# Fitting a minibinder to an M15B peptidase domain

An exposed strand edge poses a chemical problem: its backbone offers hydrogen bonds to almost any partner strand, so a binder must also suit the surrounding mix of nonpolar, polar and charged side chains. Here the target is the peptidase M15B domain-containing protein of Cytobacillus kochii, possibly one domain of it, and the binder has 63 residues.

Target sequence: MTERMVPLSRLSERIKIEPYYYKMGLNGTHNECYVRSEVATQLLKVVTFLPEGIGVHLWDGWRSFETQLAIYEATKKELMLKGFQGVSLERELAKYVAKPTKDVDHPSPHLSGGAVDLTLFDGNGLLPMGSEFDEFHERSQLDYFEEKKTIDLARKYLPSQ

Starting binder: MKIKKYTEEELKKKYPKYEDIPAIDPELKKLPGAAYLMLYNDELLFIARVEENGEYYFEVLVL

The predicted pose of the binder on its target:
């Protein structure tokens, strides 16, 4: 019950935070990212396995009930603007965001403090997960060129059990 | 090292608590490297949305 939440902003020089929902001004947010201590421990392990010059950039961690509700309602509103209603709206919402809940036995991942949204960065900035720039560049020059990708680095350097 | 590839539907069946980036900010969906680190039943999962040729899928690495 009393799992300790730890702030991530001062955990490592290779871990940066950019609290996305706080910058959006959503209710219940803080200018910080929090996680359970066990997740923080694993994040520190992740950075020790990454190549020199590569770090972790965090968009979000623990969310209060208020924040989860704000995200849920904003997402619902956006989907309604796209024409979703009734059962189709509920089905589409479930793809993006968990309903806010106070059920301690089945908390959403961010409410539990057990999840973070992140990417990797290097000296040139954030690393892409896909190759949208490469796809556009390839079309312009008729060449195909691979960029670094967060998942490729994770595959290569992070151990798996 | 085992990395499994999932469609969105397969991912949600395997890991029903997974949340994609919400629709509330289209610019957030354009941010590179939006990945998810999640503690699920004592396993730490690195879940990444990977885009190739205008399509996307999810890769899961169990750490």
């Amino acid at each position: 019950m009393t799992e300790r939440m730890v702030p991530l902003s001062r955990l490592s020089e290779r871990i940066k935070i950019e609290p996305y929902y706080y910058k959006m001004g959503l209710n219940g947010t803080h200018n910080e990212c929090y996680v359970r201590s066990e997740v923080a421990t694993q994040l520190l392990k992740v950075v020790t396995f990454l190549p020199e010059g590569i770090g972790v950039h965090l968009w979000d961690g623990w969310r209060s009930f208020e924040t989860q509700l704000a995200i849920y309602e904003a997402t619902k509103k956006e989907l309604m603007l796209k024409g979703f209603q009734g059962v189709s709206l509920e089905r589409e919402l479930a793809k993006y965001v968990a309903k806010p809940t106070k059920d301690v036995d089945h908390p959403s991942p961010h409410l539990s403090g057990g999840a973070v949204d992140l990417t990797l960065f290097d000296g040139n900035g954030l690393l892409p997960m896909g190759s949208e720039f490469d796809e556009f560049h390839e079309r312009s020059q008729l060449d195909y060129f691979e960029e670094k990708k967060t998942i490729d680095l994770a595959r290569k350097y992070l151990p798996s059990q | 090292m085992k990395i499994k590839k999932y469609t969105e539907e397969e991912l949600k069946k395997k890991y029903p608590k997974y949340e994609d980036i919400p629709a509330i900010d289209p610019e957030l969906k354009k941010l590179p490297g939006a990945a998810y680190l999640m503690l699920y039943n004592d396993e730490l999962l690195f879940i990444a949305r990977v885009e190739e040729n205008g399509e996307y899928y999810f890769e899961v690495l169990v750490l």

Every structure and every verdict on binding comes from computation, not measurement.

At the start, the binder's second strand pairs with the target's backbone at G114, V116 and L118, while its later strands cover the helix bearing target I151 and A154. Each mutant is built on, and compared with, the best design so far, called the reference. Swaps always refer to binder positions.

## 1. E to F at position 27

This mutant is predicted to bind the target better. The loop glutamate has no steady partner, whereas phenylalanine lies against target Y20, Y21, M24 and A74. An aromatic ring probably suits this largely nonpolar helical patch better than a carboxylate, which prefers water. The mutant becomes the reference.

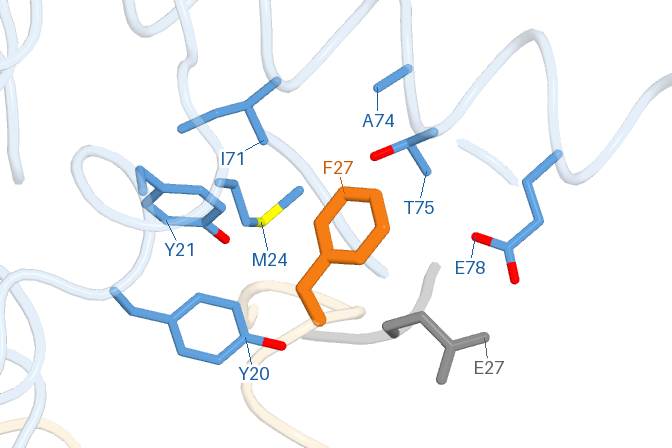
E to F at position 27 near target Y20, Y21, M24 and A74, with the old binder laid onto the new pose, the old side chain gray, the new one orange and target residues blue. Only one of the repeated predictions is pictured each time, with dashes for its possible hydrogen bonds; some don't hold up in repeat predictions, and the text doesn't count them.

## 2. Y to M at position 36

The predicted verdict is a large gain. In the second strand, tyrosine touches target P109, H110 and A115; methionine keeps P109 and A115 but leaves H110. A slimmer, flexible chain may let the strand settle more comfortably, though the contacts alone do not explain so large an effect. The swap is carried forward.

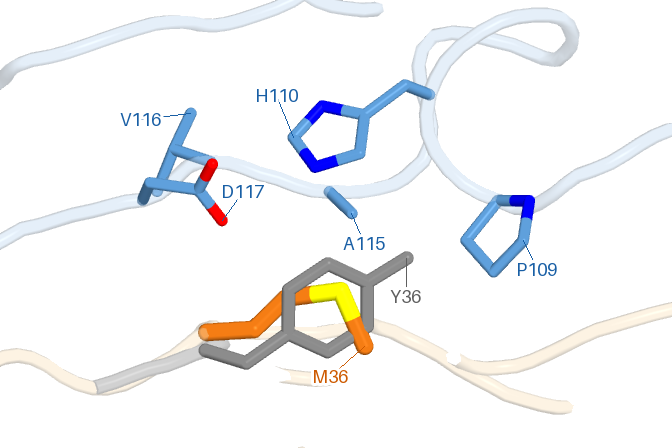
Y to M at position 36, beside target P109, H110 and A115.

## 3. L to Q at position 39

In the model, this swap proves detrimental. Leucine, also in the second strand, rests on target E38 and V39. Glutamine keeps V39 and the backbone bond to target G114 but loses E38. Its polar amide may be a poorer cover for this helix surface. The reference stands.

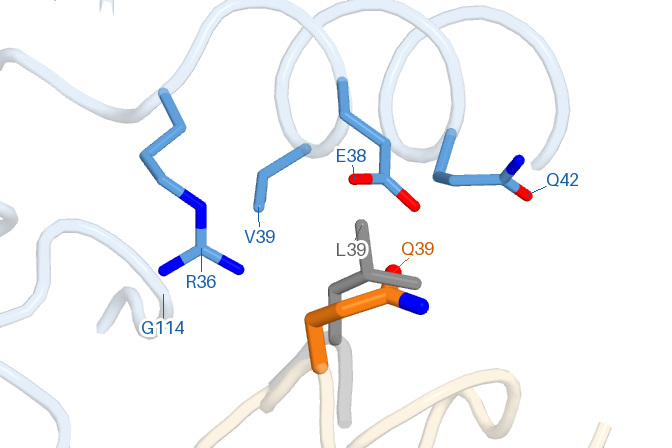
L to Q at position 39, with target E38, V39 and G114.

## 4. L to M at position 39

Introduced into the binder, this swap gives a lower predicted affinity. Methionine preserves the bond to target G114 but trades target E38 and V39 for Q42. Since both side chains are nonpolar, leucine's branched shape seems to matter too. Leucine stays.

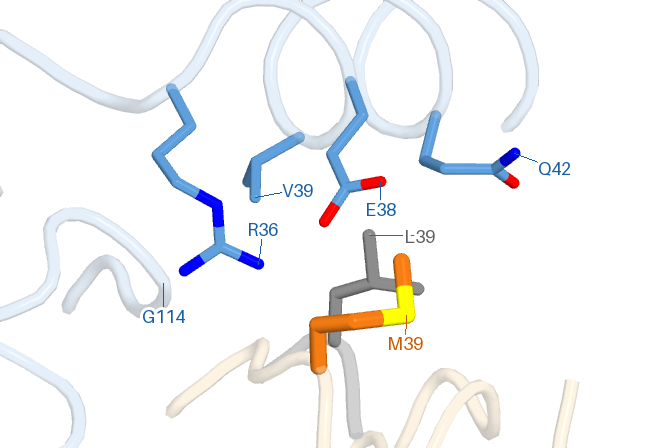
L to M at position 39, among target E38, V39, Q42 and G114.

## 5. A to L at position 23

With this swap in place, computed affinity holds about steady. The loop alanine only grazes target D117, while leucine reaches target A98. The new contact may bury too little surface to matter, and the swap is not kept.

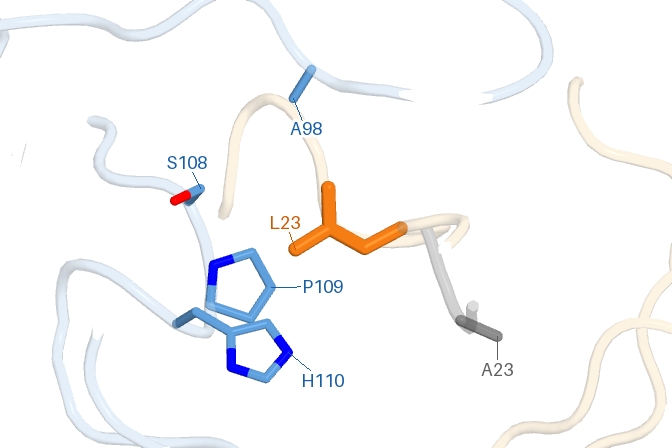
A to L at position 23, near target A98, P109 and H110.

## 6. L to D at position 31

The mutant is expected to bind less well. This loop leucine sits against target W59 and F145, while aspartate finds no lasting contact. A short, charged side chain is probably a poor substitute beside aromatic rings. The reference is unchanged.

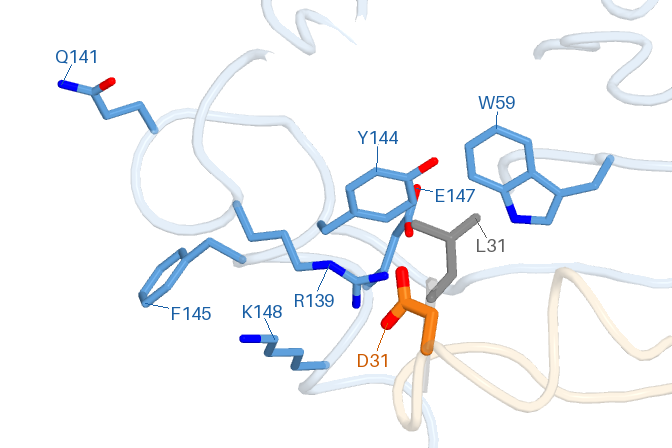
L to D at position 31, with target W59 and F145.

## 7. L to Y at position 61

The computed result is a loss. From the fourth strand, leucine meets target I151, A154 and R155. Tyrosine gives up I151, reaches target L158 and S160, and hydrogen-bonds to the R155 backbone. These additions apparently fail to repay the loss of a close aliphatic fit, so leucine remains.

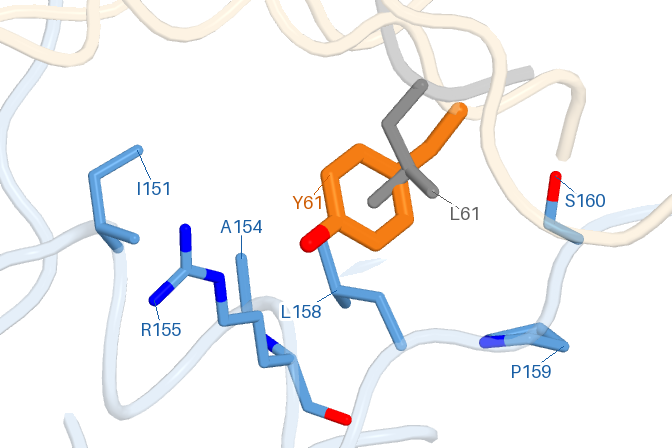
L to Y at position 61, by target I151, A154, R155, L158 and S160.

## 8. D to P at position 25 and E to I at position 51

The pair is predicted to be strongly detrimental. Binder D25, in a loop, hydrogen-bonds to target Y21 and forms a salt bridge with target R63, despite lying near the like charges of target D60 and D117. Proline keeps only packing against Y21. In the third strand, isoleucine loses glutamate's faint touch on target Y96, and the binder as a whole shifts. The lost polar bonds are a plausible cause, but neither swap is tested alone. Both are dropped.

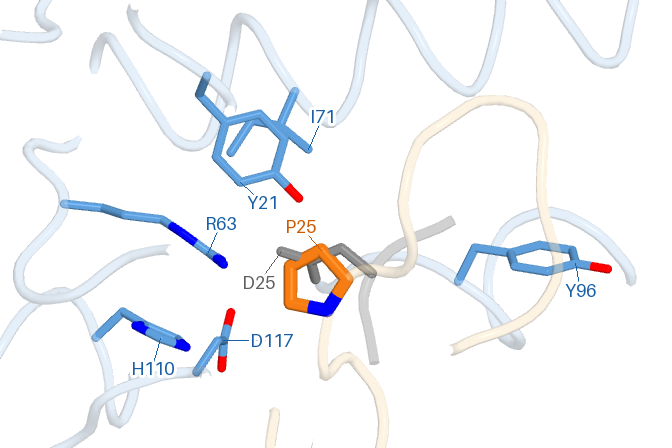
D to P at position 25, with target Y21, R63 and D117.

## 9. Y to H at position 18

This swap compromises the modelled affinity. The loop tyrosine lies along target P107, S108, P109 and S112 and hydrogen-bonds to S112. Histidine retains only P109, suggesting that in this setting the smaller ring cannot replace what tyrosine covers. Tyrosine stays.

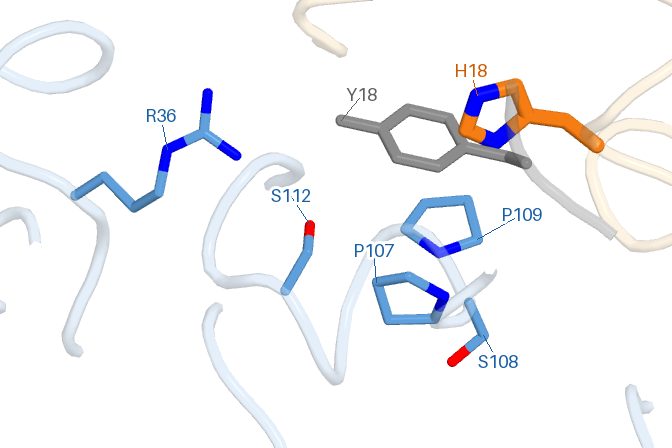
Y to H at position 18, along target P107, S108, P109 and S112.

## 10. F to W at positions 27 and 46

With both swaps introduced, predicted affinity changes little. Binder W27 keeps the aromatic patch, reaches target E78 and hydrogen-bonds to target T75. In the third strand, W46 adds target L118 to phenylalanine's contacts with T150, I151, A154 and L158. However, binder G33 and A35 lose contacts with target T150, so gains and losses may cancel. Neither swap is kept.

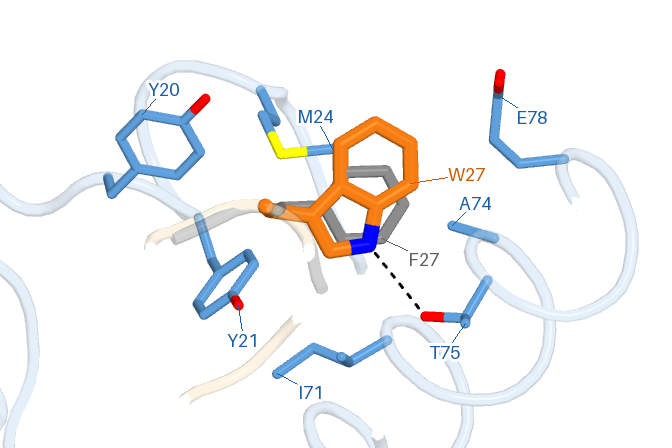
F to W at position 27, among target Y20, Y21, M24, T75 and E78.

## 11. L to S at position 31

This mutant is predicted to bind far worse. Like aspartate, serine loses target W59 and F145, and here the binder also shifts. Because serine is neutral, the common problem is probably missing nonpolar bulk more than charge. Leucine is retained.

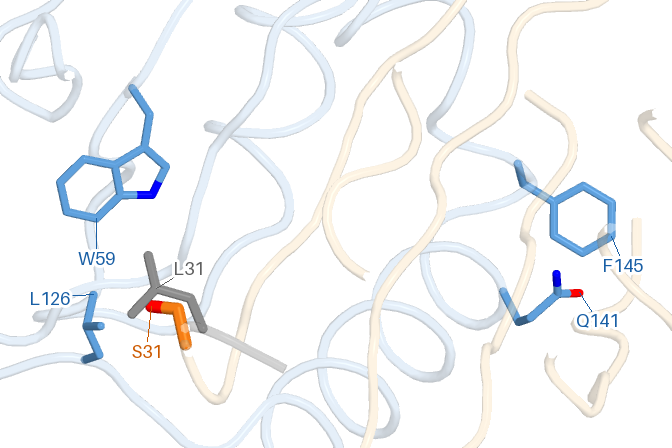
L to S at position 31, near target W59 and F145.

## 12. L to R at position 39

The prediction is a large loss. Leucine's contacts with target E38, V39 and G114 cannot be compared with arginine's, because the mutant yields no reliable bound structure. A nearby glutamate might seem to invite a positive charge, but the result fits the preference for a compact, nonpolar residue here. The reference stands.

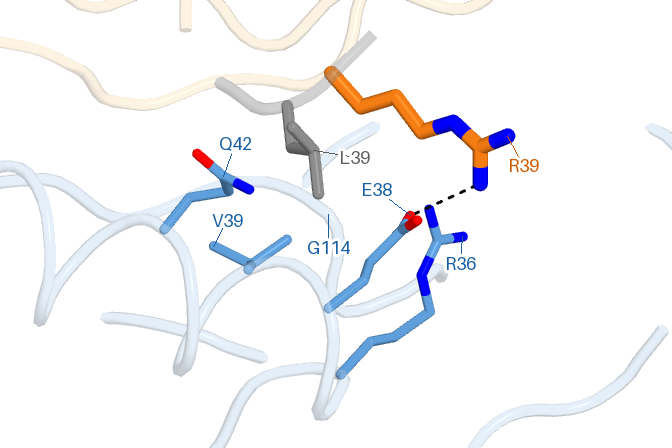
L to R at position 39, with target E38, V39 and G114.

## 13. A to V at position 35

The model finds this swap beneficial. Both residues bond through the backbone to target L118 and touch target T150, but valine also reaches target E147 and I151. Its branched side chain favors strand geometry and may fill the space beside the helix better. This mutant becomes the reference.

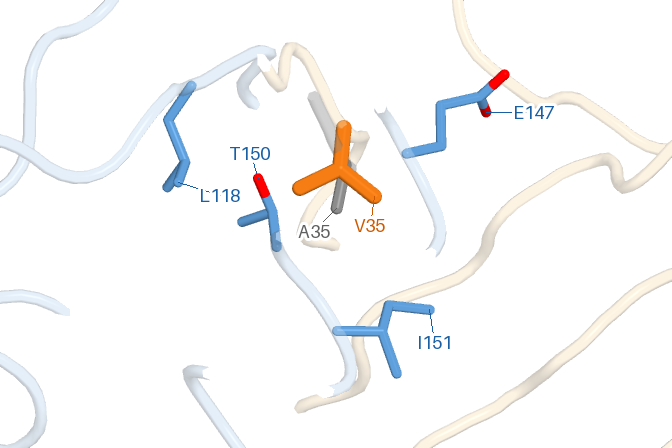
A to V at position 35, between target L118, E147, T150 and I151.

## 14. E to Q at position 8 and E to S at position 19

Together these swaps improve the predicted affinity. In the binder's first helix, glutamine hydrogen-bonds to the backbone of target A94, where glutamate has no steady contact. The loop glutamate at 19 merely brushes target H106 and P107, whereas serine makes a backbone-to-backbone bond with P107. Removing the charges may allow a closer approach, though the credit cannot be divided. Both swaps are carried forward.

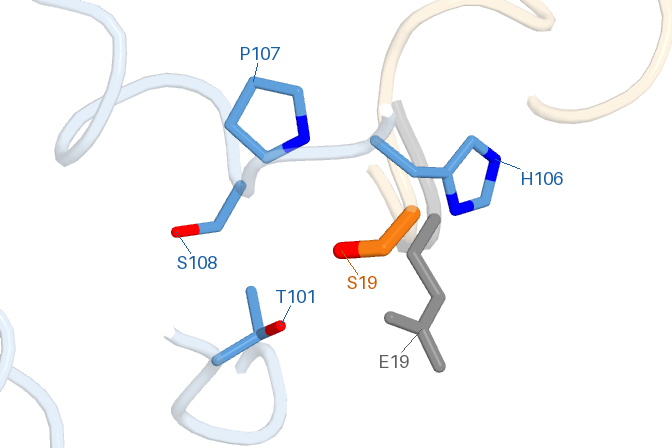
E to S at position 19, beside target H106 and P107.

## 15. M to E at position 38

With this swap, computed affinity falls sharply. Methionine in the second strand leans on target P109; glutamate touches target A115 instead. Neither offers a charged partner, so the carboxylate may give up water without compensation. Methionine stays.

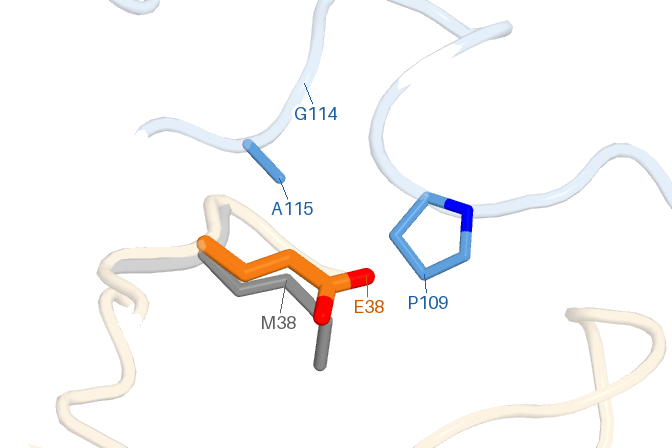
M to E at binder position 38, with target P109, G114 and A115.

## 16. L to F at position 31 and L to M at position 39

The double mutant is expected to bind worse. Phenylalanine keeps leucine's contact with target Y20 but exchanges target W59 for L142. Methionine this time preserves the contacts with target E38, V39, Q42 and G114. That swap was already unfavorable alone, so phenylalanine's own effect remains uncertain. Neither is kept.

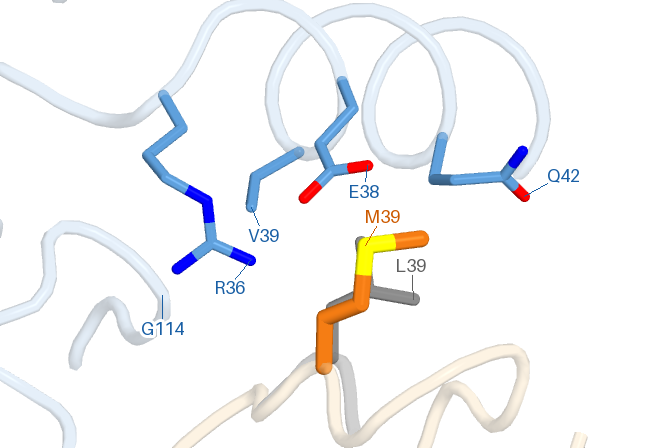
L to M at position 39, near target E38, V39, Q42 and G114.

## 17. Q to L at position 8 and V to A at position 35

The modelled outcome is a large loss. Leucine cannot make glutamine's side-chain hydrogen bond and only skims target A94. Alanine keeps valine's contacts with target L118 and T150, though with less bulk. The earlier gain from valine suggests that its removal contributes, but the shares are unknown. The reference keeps Q8 and V35.

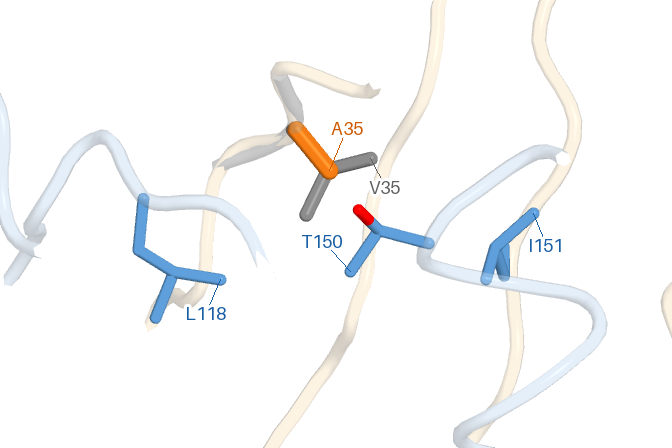
V to A at position 35, by target L118, T150 and I151.

## 18. Y to H at position 18 and S to T at position 19

This pair is predicted to be inconsequential. Histidine again loses target S112 and keeps P109, but now hydrogen-bonds to the backbone of target P107. Threonine preserves serine's backbone bond to P107 and adds contact with target H106. These additions may offset the loss seen with histidine alone, suggesting that position 18 depends on its neighbor. The reference is unchanged.

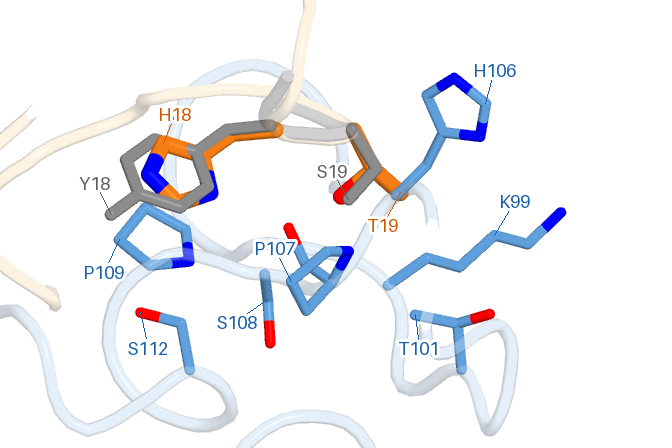
Y to H at position 18 and S to T at position 19, along target H106, P107, P109 and S112.

## What the target asks of a binder

The best design is mutant 14, which carries Q8, S19, F27, V35 and M36. Its interface is modelled with confidence, and it is predicted to bind far better than the starting design.

Final binder: MKIKKYTQEELKKKYPKYSDIPAIDPFLKKLPGAVMLMLYNDELLFIARVEENGEYYFEVLVL

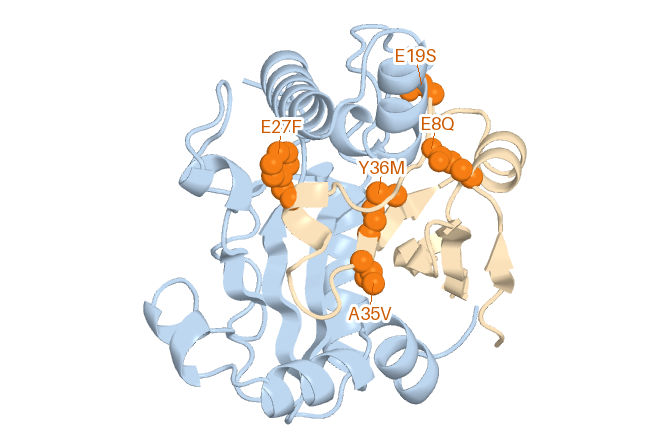
The whole final complex, with the target pale blue, the binder pale orange and side chains that differ from the start as orange spheres.

The predictions favor a binder strand that pairs with target G114, V116 and L118 and carries nonpolar side chains of modest size: valine at 35, methionine at 36 and 38, and leucine at 39. In the preceding loop, they favor an aromatic ring at 27 against target Y21, M24 and A74, and leucine at 31 against target W59. Binder F46 and L61 cover the helix around target I151 and A154.

Polar contacts complete the modelled interface: binder D25 with target Y21 and R63, Q8 with the target A94 backbone, and positions 18 and 19 with the target segment from P107 to S112. The evidence for 8, 19 and 25 comes only from paired swaps.

The predictions argue against small polar residues at 31, glutamate at 38, tyrosine at 36 or 61, and glutamine, methionine or especially arginine at 39. Extra bulk at 23, or at 27 and 46 together, brings no computed benefit.